# Reading a two-helix binder against a YcxB-like domain

The most distinctive residue of this site is a tryptophan: a broad, flat, mostly oily side chain on a strand of the target, with an arginine for a neighbor. The target is a YcxB-like protein domain-containing protein from Leptospirillum, and the binder is a small protein built mainly from two helices.

Target sequence: MEKERYVLIPDKKGALWSGLFHGSALFMSGILSYEYYGQGHPSVLFYVFFFSFWLALFSGYTSVLNNCLLLTPRSLKSVTTTDKSVILEWKNGDADEIVRKLNFQGGRTILGVWGDTVDKRRVQATIRRNSVTKEQFTKLLKELEGIRDSEKSKN

Starting binder sequence: EEREREREREEREREIREILEELEEAEEKMYKGWFILEIILIKIAKKGRGGGEISEFFEAMFIAYFRYMFKRIIKMMLIEELREID

Folding the sequences together gives this model.
């Protein structure tokens, strides 16, 4: 019956630190892969740094653009709690409603929320601590605990 | 008994969440600039003395990155285990 919608804002501080971390890893992996390739025959170390470059690229996309800056189509736009469910609205206009097996973990920097939709798809979302106010985060956690504990008492 | 199985599930869940809390604390410290300190410490340990090449600094950075990514992978595996308990 009661609904509360939490609209996420970019976590600029998290984007800065995660961007520096992933950006430096990307830069260093690129330089080292070039260094070990340019000797006429690729070495094992070339492939290690080449793979690491791509790993840093993908992890950086997920961490910085998707989760911190909220700039991708699959970035989370808002979270809405009800008495019994959690509605995840994505920036591409899609929405998923978690109605069963709601659970969550974290809260220091990142809060992970997951569960099943009515059609038994497993969905998950990541909420940066700094994407909401401190008051909103505290309230959201209490609501998530309530929904999870209500489901557990029925089972 | 059903109560005993539920208690075992709750104990396992609690253990996993304790491990996740430690991983999240380490992850928070890494992202808040501690990765710079970790890189410096790894570089010092590798050399044993002062001075060094730019590539040794890059390799220390690479080691710090892989340690972070390893913890991240374990975190993801433990979260998936939590999903399976429930």
């Amino acid at each position: 019956m009661e609904k509360e919608r939490y609209v996420l804002i970019p976590d600029k501080k998290g984007a800065l630190w995660s961007g520096l971390f992933h950006g430096s890893a990307l830069f260093m992996s690129g330089i080292l892969s070039y260094e070990y390739y340019g000797q006429g025959h690729p070495s094992v170390l070339f492939y290690v740094f080449f793979f690491s470059f791509w790993l840093a690229l993908f992890s950086g996309y997920t961490s910085v653009l998707n989760n911190c800056l909220l700039l991708t189509p699959r970035s989370l736009k808002s979270v809405t709690t009800t008495d019994k469910s959690v509605i995840l609205e994505w920036k591409n206009g899609d929405a998923d409603e978690i109605v069963r097996k709601l659970n969550f973990q974290g809260g220091r920097t990142i809060l992970g929320v997951w569960g099943d939709t009515v059609d038994k798809r497993r969905v998950q979302a990541t909420i940066r601590r700094n994407s909401v106010t401190k008051e909103q985060f505290t309230k959201l956690l209490k609501e998530l605990e309530g929904i999870r504990d209500s489901e557990k008492s029925k089972n | 008994e059903e109560r005993e199985r539920e208690r075992e599930r709750e104990e396992r869940e609690r253990e996993i969440r304790e491990i996740l809390e430690e991983l999240e604390e380490a992850e928070e410290k890494m992202y808040k600039g501690w990765f710079i300190l970790e890189i410096i410490l790894i570089k010092i340990a590798k050399k044993g003395r002062g001075g060094g090449e730019i590539s040794e600094f890059f390799e220390a950075m690479f080691i710090a990155y892989f340690r972070y990514m390893f913890k991240r992978i374990i975190k993801m595996m433990l979260i998936e285990e939590l999903r399976e308990i429930d």

That tryptophan is the target's W114, and its neighbor is R122. Around them the site changes character. The strand residues N103, F104 and Q105 offer polar partners, and R108 brings positive charge on a loop. The target's helices present an oily surface that includes F21, A25, M28, L32, F49 and L55. In the starting model, binder helix 1 ran from the polar strand to F21, while helix 2 covered the oily helices and ended at W114.

Structures and outcomes alike are computed, not measured: a structure prediction model scored each interface, and each effect is the difference between two such scores. Each mutant was compared with the incumbent, the best design so far.

## Y31->F, R83->H and D86->N

This triple mutant was predicted to be harmless, binding about as well as the starting design, which remained the incumbent. On helix 1, Y31 had packed against the target's S18; F31 moved to F21. Near the end of helix 2, R83 had packed on W114 and R122 and hydrogen-bonded to Q124. H83 kept both packing contacts and hydrogen-bonded to D116 instead. Residue 86, at the binder's tail, made only slight contact either way. The new contacts probably offset the lost ones.

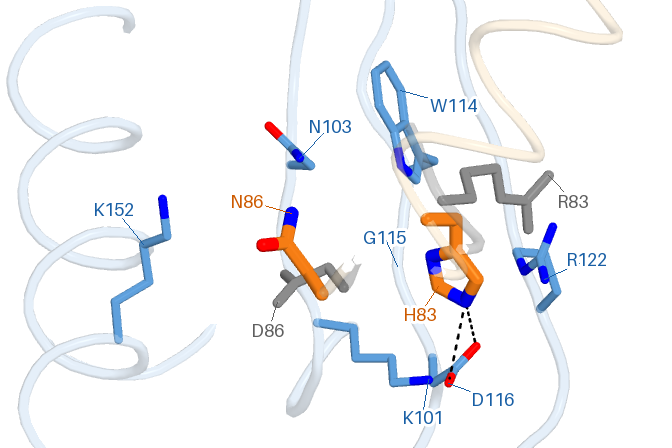
Binder replacements R83->H and D86->N near target residues K101, W114, D116 and R122, with the old side chains gray, the new ones orange and the target's residues blue. Each close-up shows one of several predicted models, with close polar atoms joined by dashes; a bond that most other predictions lack is treated as absent in the text.

## R17->S

This replacement was predicted to weaken binding greatly, so the incumbent stayed. R17, on helix 1, had hydrogen-bonded to the side chains of N103 and Q105 and to the backbone of F104, despite sitting near the like-charged R148. The model gave no reliable position for S17. Serine is much shorter than arginine, so it probably could not reach the same partners.

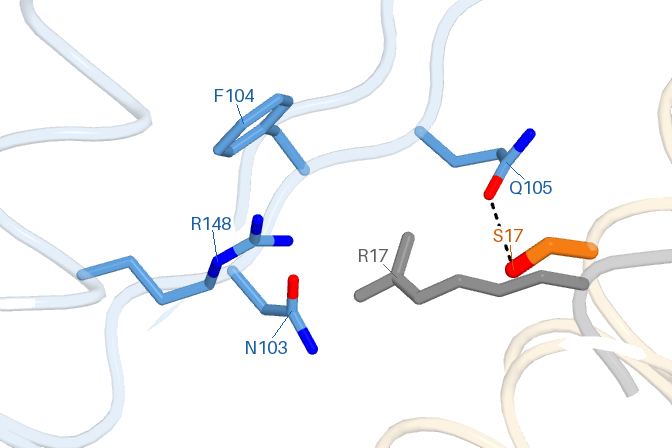
Binder replacement R17->S beside target residues N103, F104, Q105 and R148.

## R83->E

The mutant was predicted to bind worse, and the incumbent was kept. On paper the swap looks attractive, since R83 sat close to the like-charged R122. E83 did form a salt bridge with R122 and still packed on W114. But the hydrogen bond to Q124 disappeared, as did the salt bridge that the binder's own E84 had made with R122. The new ion pair may simply have replaced an old one, at the cost of a polar contact.

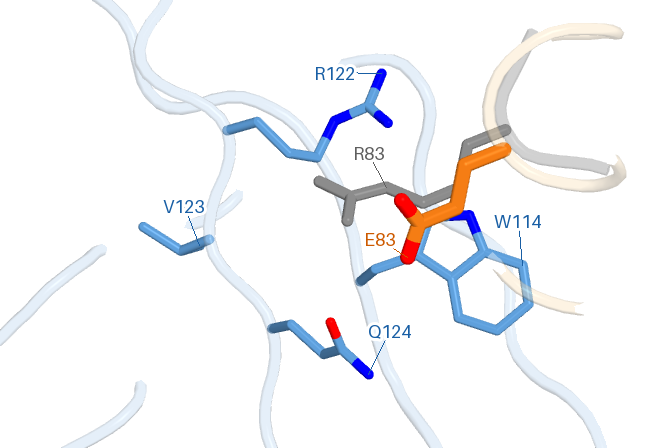
Binder replacement R83->E beside target residues W114, R122, V123 and Q124.

## E84->K

Here the prediction barely moved: the replacement was neither helpful nor harmful, and the incumbent stood. E84, beside R83 on helix 2, had paired with R122, whereas K84 held no steady contact with the target. Elsewhere, the binder's E24 gained hydrogen bonds to Q105 and to the backbone of G106. Losing the salt bridge therefore seems to have cost little, perhaps because those gains made up for it.

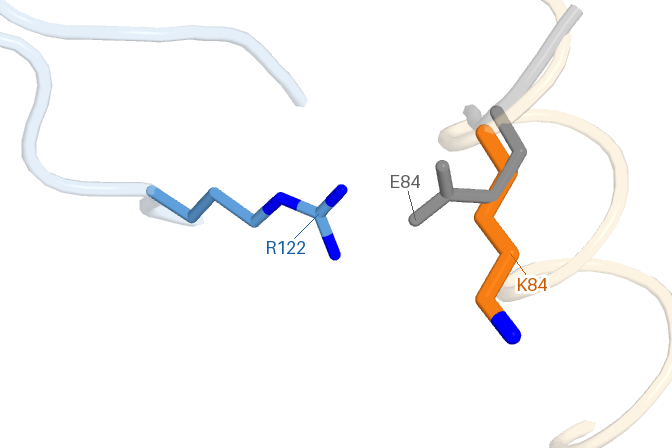
Binder replacement E84->K beside target residue R122.

## E21->F, F58->H and F66->W

Together these replacements were predicted to be harmful, and the incumbent was retained. E21, on helix 1, had formed a salt bridge with R108. On helix 2, F58 had packed on M28, I31 and L32, while F66 lightly touched S52. None of the new side chains was placed with confidence. Phenylalanine cannot pair with R108's charge, and histidine is more polar than the oily patch it would face, but the trial cannot say which replacement did the damage.

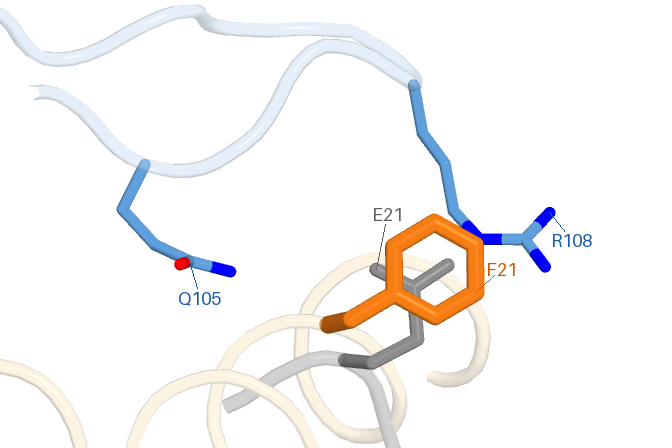
Binder replacement E21->F near target residues Q105 and R108, with the mutant laid onto the earlier design's pose.

## E80->D

This mutant was predicted to bind more weakly, leaving the incumbent in place. E80 lies on helix 2 and had made only slight contact with R122. Aspartate carries the same charge on a shorter side chain, so reach may matter here. With no dependable pose for D80, the contacts do not settle it.

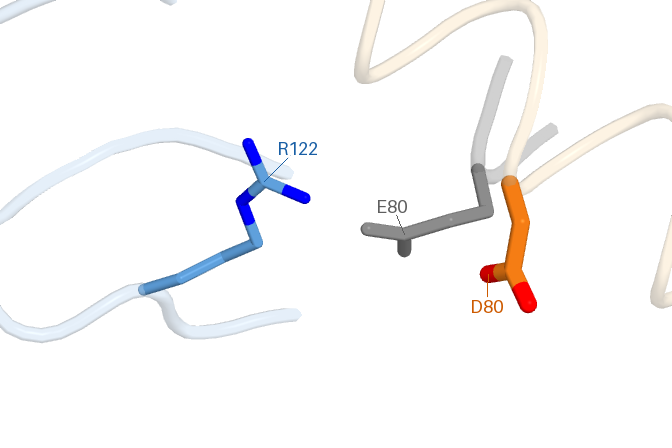
Binder replacement E80->D beside target residue R122.

## L82->F

The model predicted much weaker binding, and the incumbent held. L82, near the end of helix 2, had packed on W114. Phenylalanine is also oily, so a loss of greasy character cannot be the reason. Its larger ring may not have fitted the space leucine filled, though F82 had no trustworthy pose with which to check.

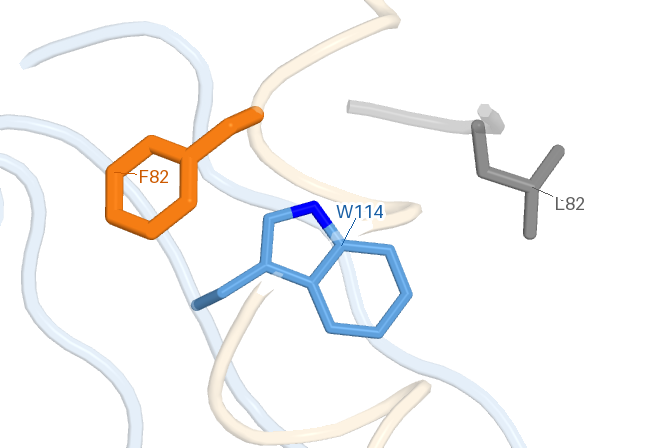
Binder replacement L82->F beside target residue W114, with the mutant laid onto the earlier design's pose.

## Y31->F, K32->D and E84->N

This combination was predicted to weaken binding, so none of it was carried forward. Y31 had packed on S18, K32 had lightly touched W17, and E84 had paired with R122. The new residues had no reliable poses. K32->D reversed a charge and was the one replacement at a position not tried before, but it was not tested alone, so the loss cannot be assigned to it.

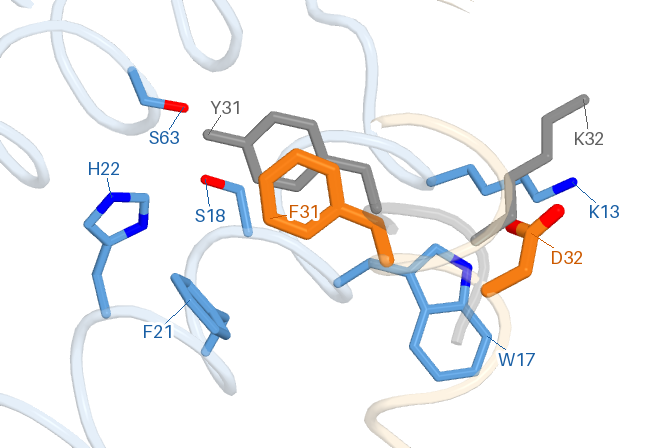
Binder replacements Y31->F and K32->D near target residues W17, S18, F21 and H22.

## M69->H

This replacement was predicted to strengthen binding by a large margin. The mutant became the new incumbent, and H69 was carried forward. M69, on helix 2, had packed on L55 and S59; H69 kept only L55. Gains appeared on helix 1, where R17 packed on Q105 and E24 hydrogen-bonded to the backbone of T109 and I110. Some contacts were also lost, including E84's salt bridge with R122. Histidine is more polar than methionine, but its own contacts do not explain so large an effect.

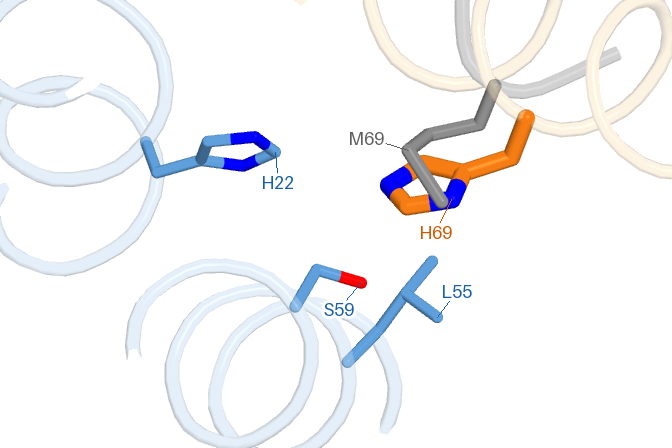
Binder replacement M69->H near target residues H22, L55 and S59.

## W34->H

The mutant was predicted to bind worse than the new incumbent, which stayed. W34, on helix 1, had packed on F21, A25 and M28 and hydrogen-bonded to S24. H34 kept F21 and S24 but lost A25 and M28. The binder's F62 and F66 also gave up some of their packing. Histidine's smaller, more polar ring probably covered this oily surface less well.

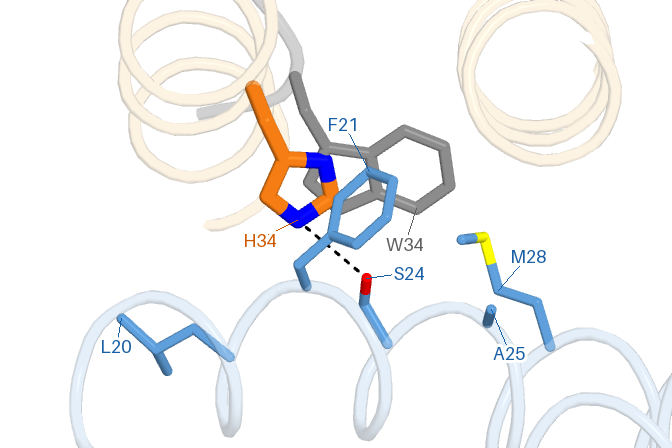
Binder replacement W34->H near target residues F21, S24, A25 and M28.

## Y31->F, W34->H and R83->Y

This triple mutant was predicted to bind far more weakly, and the incumbent remained. F31 kept S18 and F21 but lost W17, and H34 again lost A25 and M28. In the incumbent, R83 had packed on W114 and R122, paired with D116 and hydrogen-bonded to the backbone of V123. Y83 held W114, R122 and D116 but not V123. Since W34->H had been unfavorable alone, it probably contributed; the shares of the other two remain unknown.

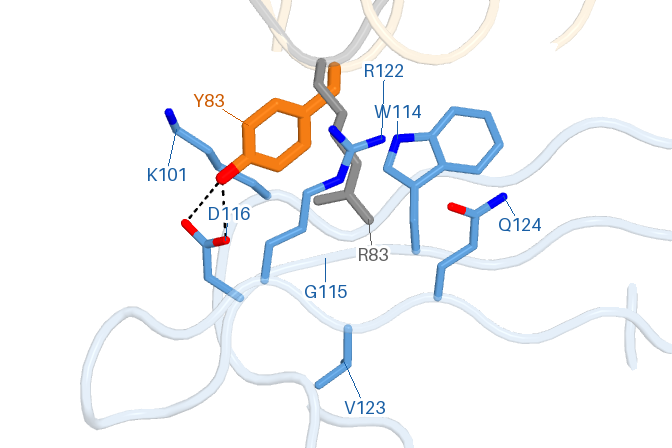
Binder replacement R83->Y near target residues K101, W114, D116, R122 and V123.

## E28->D, Y31->F and R83->Y

This set was also predicted to be harmful, though less severely than the previous one, and the incumbent stayed. D28, on helix 1, formed a salt bridge with R108 and kept the hydrogen bond to T109. Y83 again exchanged the V123 backbone contact for packing on K101. Meanwhile, E24 lost its hydrogen bond to the backbone of I110, and W34 lost A25. Those losses may have outweighed the new charge pairing, but no single replacement can be blamed.

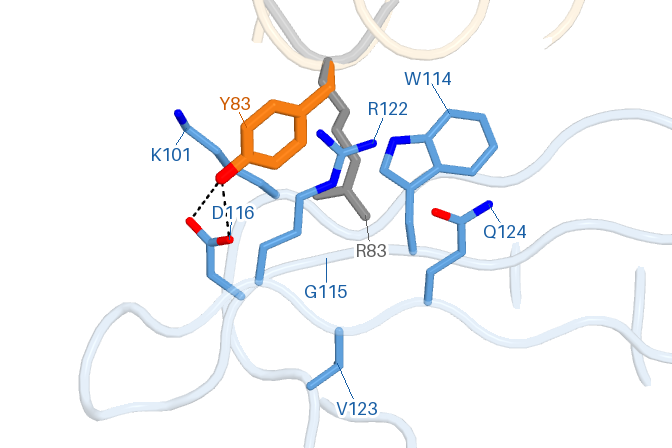
Binder replacement R83->Y, from the mutant that also carried E28->D, near target residues K101, W114, D116, R122 and V123.

## E21->D, Y31->F and F62->I

This mutant was predicted to bind better, a plain gain, and became the incumbent with all three replacements carried forward alongside H69. D21 hydrogen-bonded to Q105 where E21 had paired with R108. F31 packed on F21 alone. On helix 2, I62 packed on A25, M28 and F49, giving up S29, L32 and S52. Elsewhere, the binder's F35 regained F21, and its S55 hydrogen-bonded to the target's E35. Isoleucine is smaller than phenylalanine but still oily, which may suit this patch. Even so, the three changes arrived together and the gain cannot be divided among them.

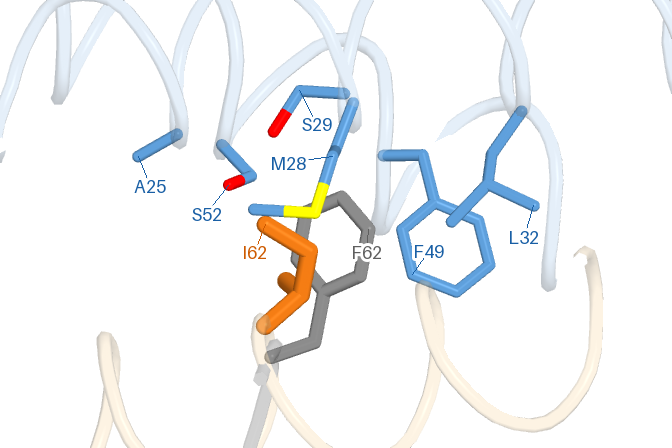
Binder replacement F62->I near target residues A25, M28, L32, F49 and S52.

## L20->Y

The replacement was predicted to weaken binding, and the incumbent stayed. L20, on helix 1, had packed on Q105. Y20 kept that contact and added W114, so its own position looked richer. But R17 lost its hydrogen bonds to N103 and to the backbone of F104, and E13 lost its salt bridge with K152. The bulkier tyrosine may have disturbed these neighbors.

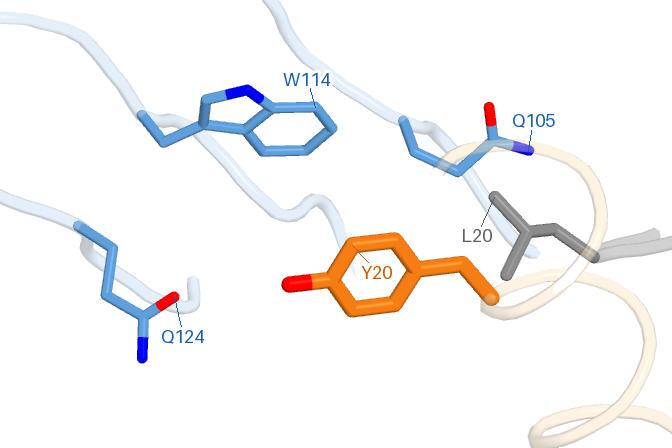
Binder replacement L20->Y near target residues Q105, W114 and Q124.

## R83->F

Binding was predicted to be weaker, so R83 stayed in the incumbent. F83 still packed on W114 but lost R122 and the hydrogen bond to the backbone of V123. R17 also lost its hydrogen bonds to N103, F104 and Q105. Phenylalanine suits a tryptophan but has no charged or polar group to offer the surroundings, a likely part of the cost.

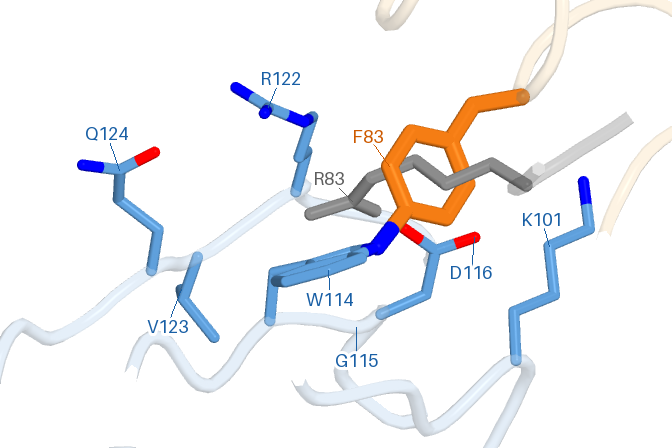
Binder replacement R83->F near target residues W114, R122, V123 and Q124.

## S55->K

This replacement was predicted to make almost no difference, and the incumbent kept S55. The binder's S55, on helix 2, had hydrogen-bonded to the target's E35. K55 formed a salt bridge with E35 and packed on Y36. Opposite charges make that pairing sensible, yet the prediction gave it no clear advantage over serine's hydrogen bond.

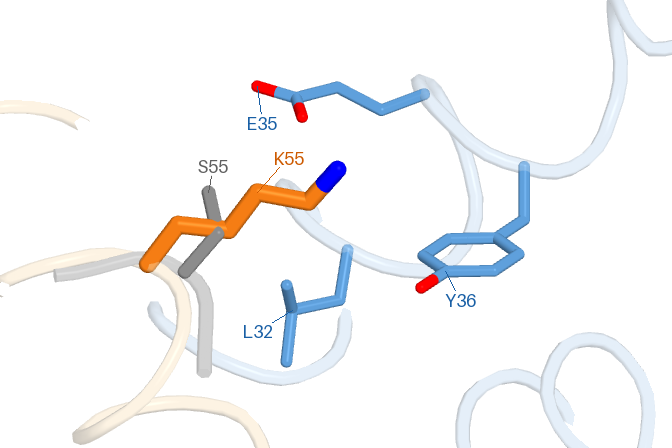
Binder replacement S55->K near target residues L32, E35 and Y36.

## The best design

The best design was the mutant carrying M69->H, E21->D, Y31->F and F62->I. It was predicted to bind far better than the starting design, and its modelled interface was confident.

Final binder sequence: EEREREREREEREREIREILDELEEAEEKMFKGWFILEIILIKIAKKGRGGGEISEFFEAMIIAYFRYHFKRIIKMMLIEELREID

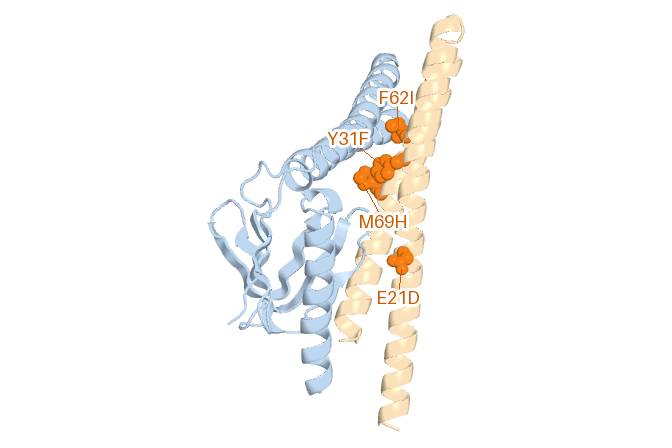
The whole final complex, with the target pale blue, the binder pale orange and the side chains that differ from the start shown as orange spheres.

## What this target wants from a binder

At the polar strand, the predictions favor a long, hydrogen-bonding side chain: R17 reached N103, F104 and Q105, and serine there was strongly unfavorable. Nearby, leucine was preferred to tyrosine at position 20. Acidic residues on helix 1, such as E24 and E28, suited the loop around R108.

Against the oily helices, the predictions favor broad packing. W34 covered F21, A25 and M28 better than histidine did. Isoleucine at 62, phenylalanine at 31 and aspartate at 21 belonged to a favorable set, but their separate effects are unknown. Histidine at 69 was strongly favored on its own, for reasons the contacts leave open.

Around W114, the predictions favor leucine at 82 and arginine at 83, which can pack on the tryptophan and also make polar contacts. Glutamate and phenylalanine at 83 were each unfavorable alone. Tyrosine appeared only in losing combinations, and histidine only in a neutral one. Glutamate was preferred to aspartate at 80.

What to avoid, then, is shortening R17, enlarging L20 or L82, or trading R83 for a salt bridge with R122. An added charge pair is no guarantee of a gain: lysine at 55 found one and changed little, while lysine at 84 gave one up at no clear cost.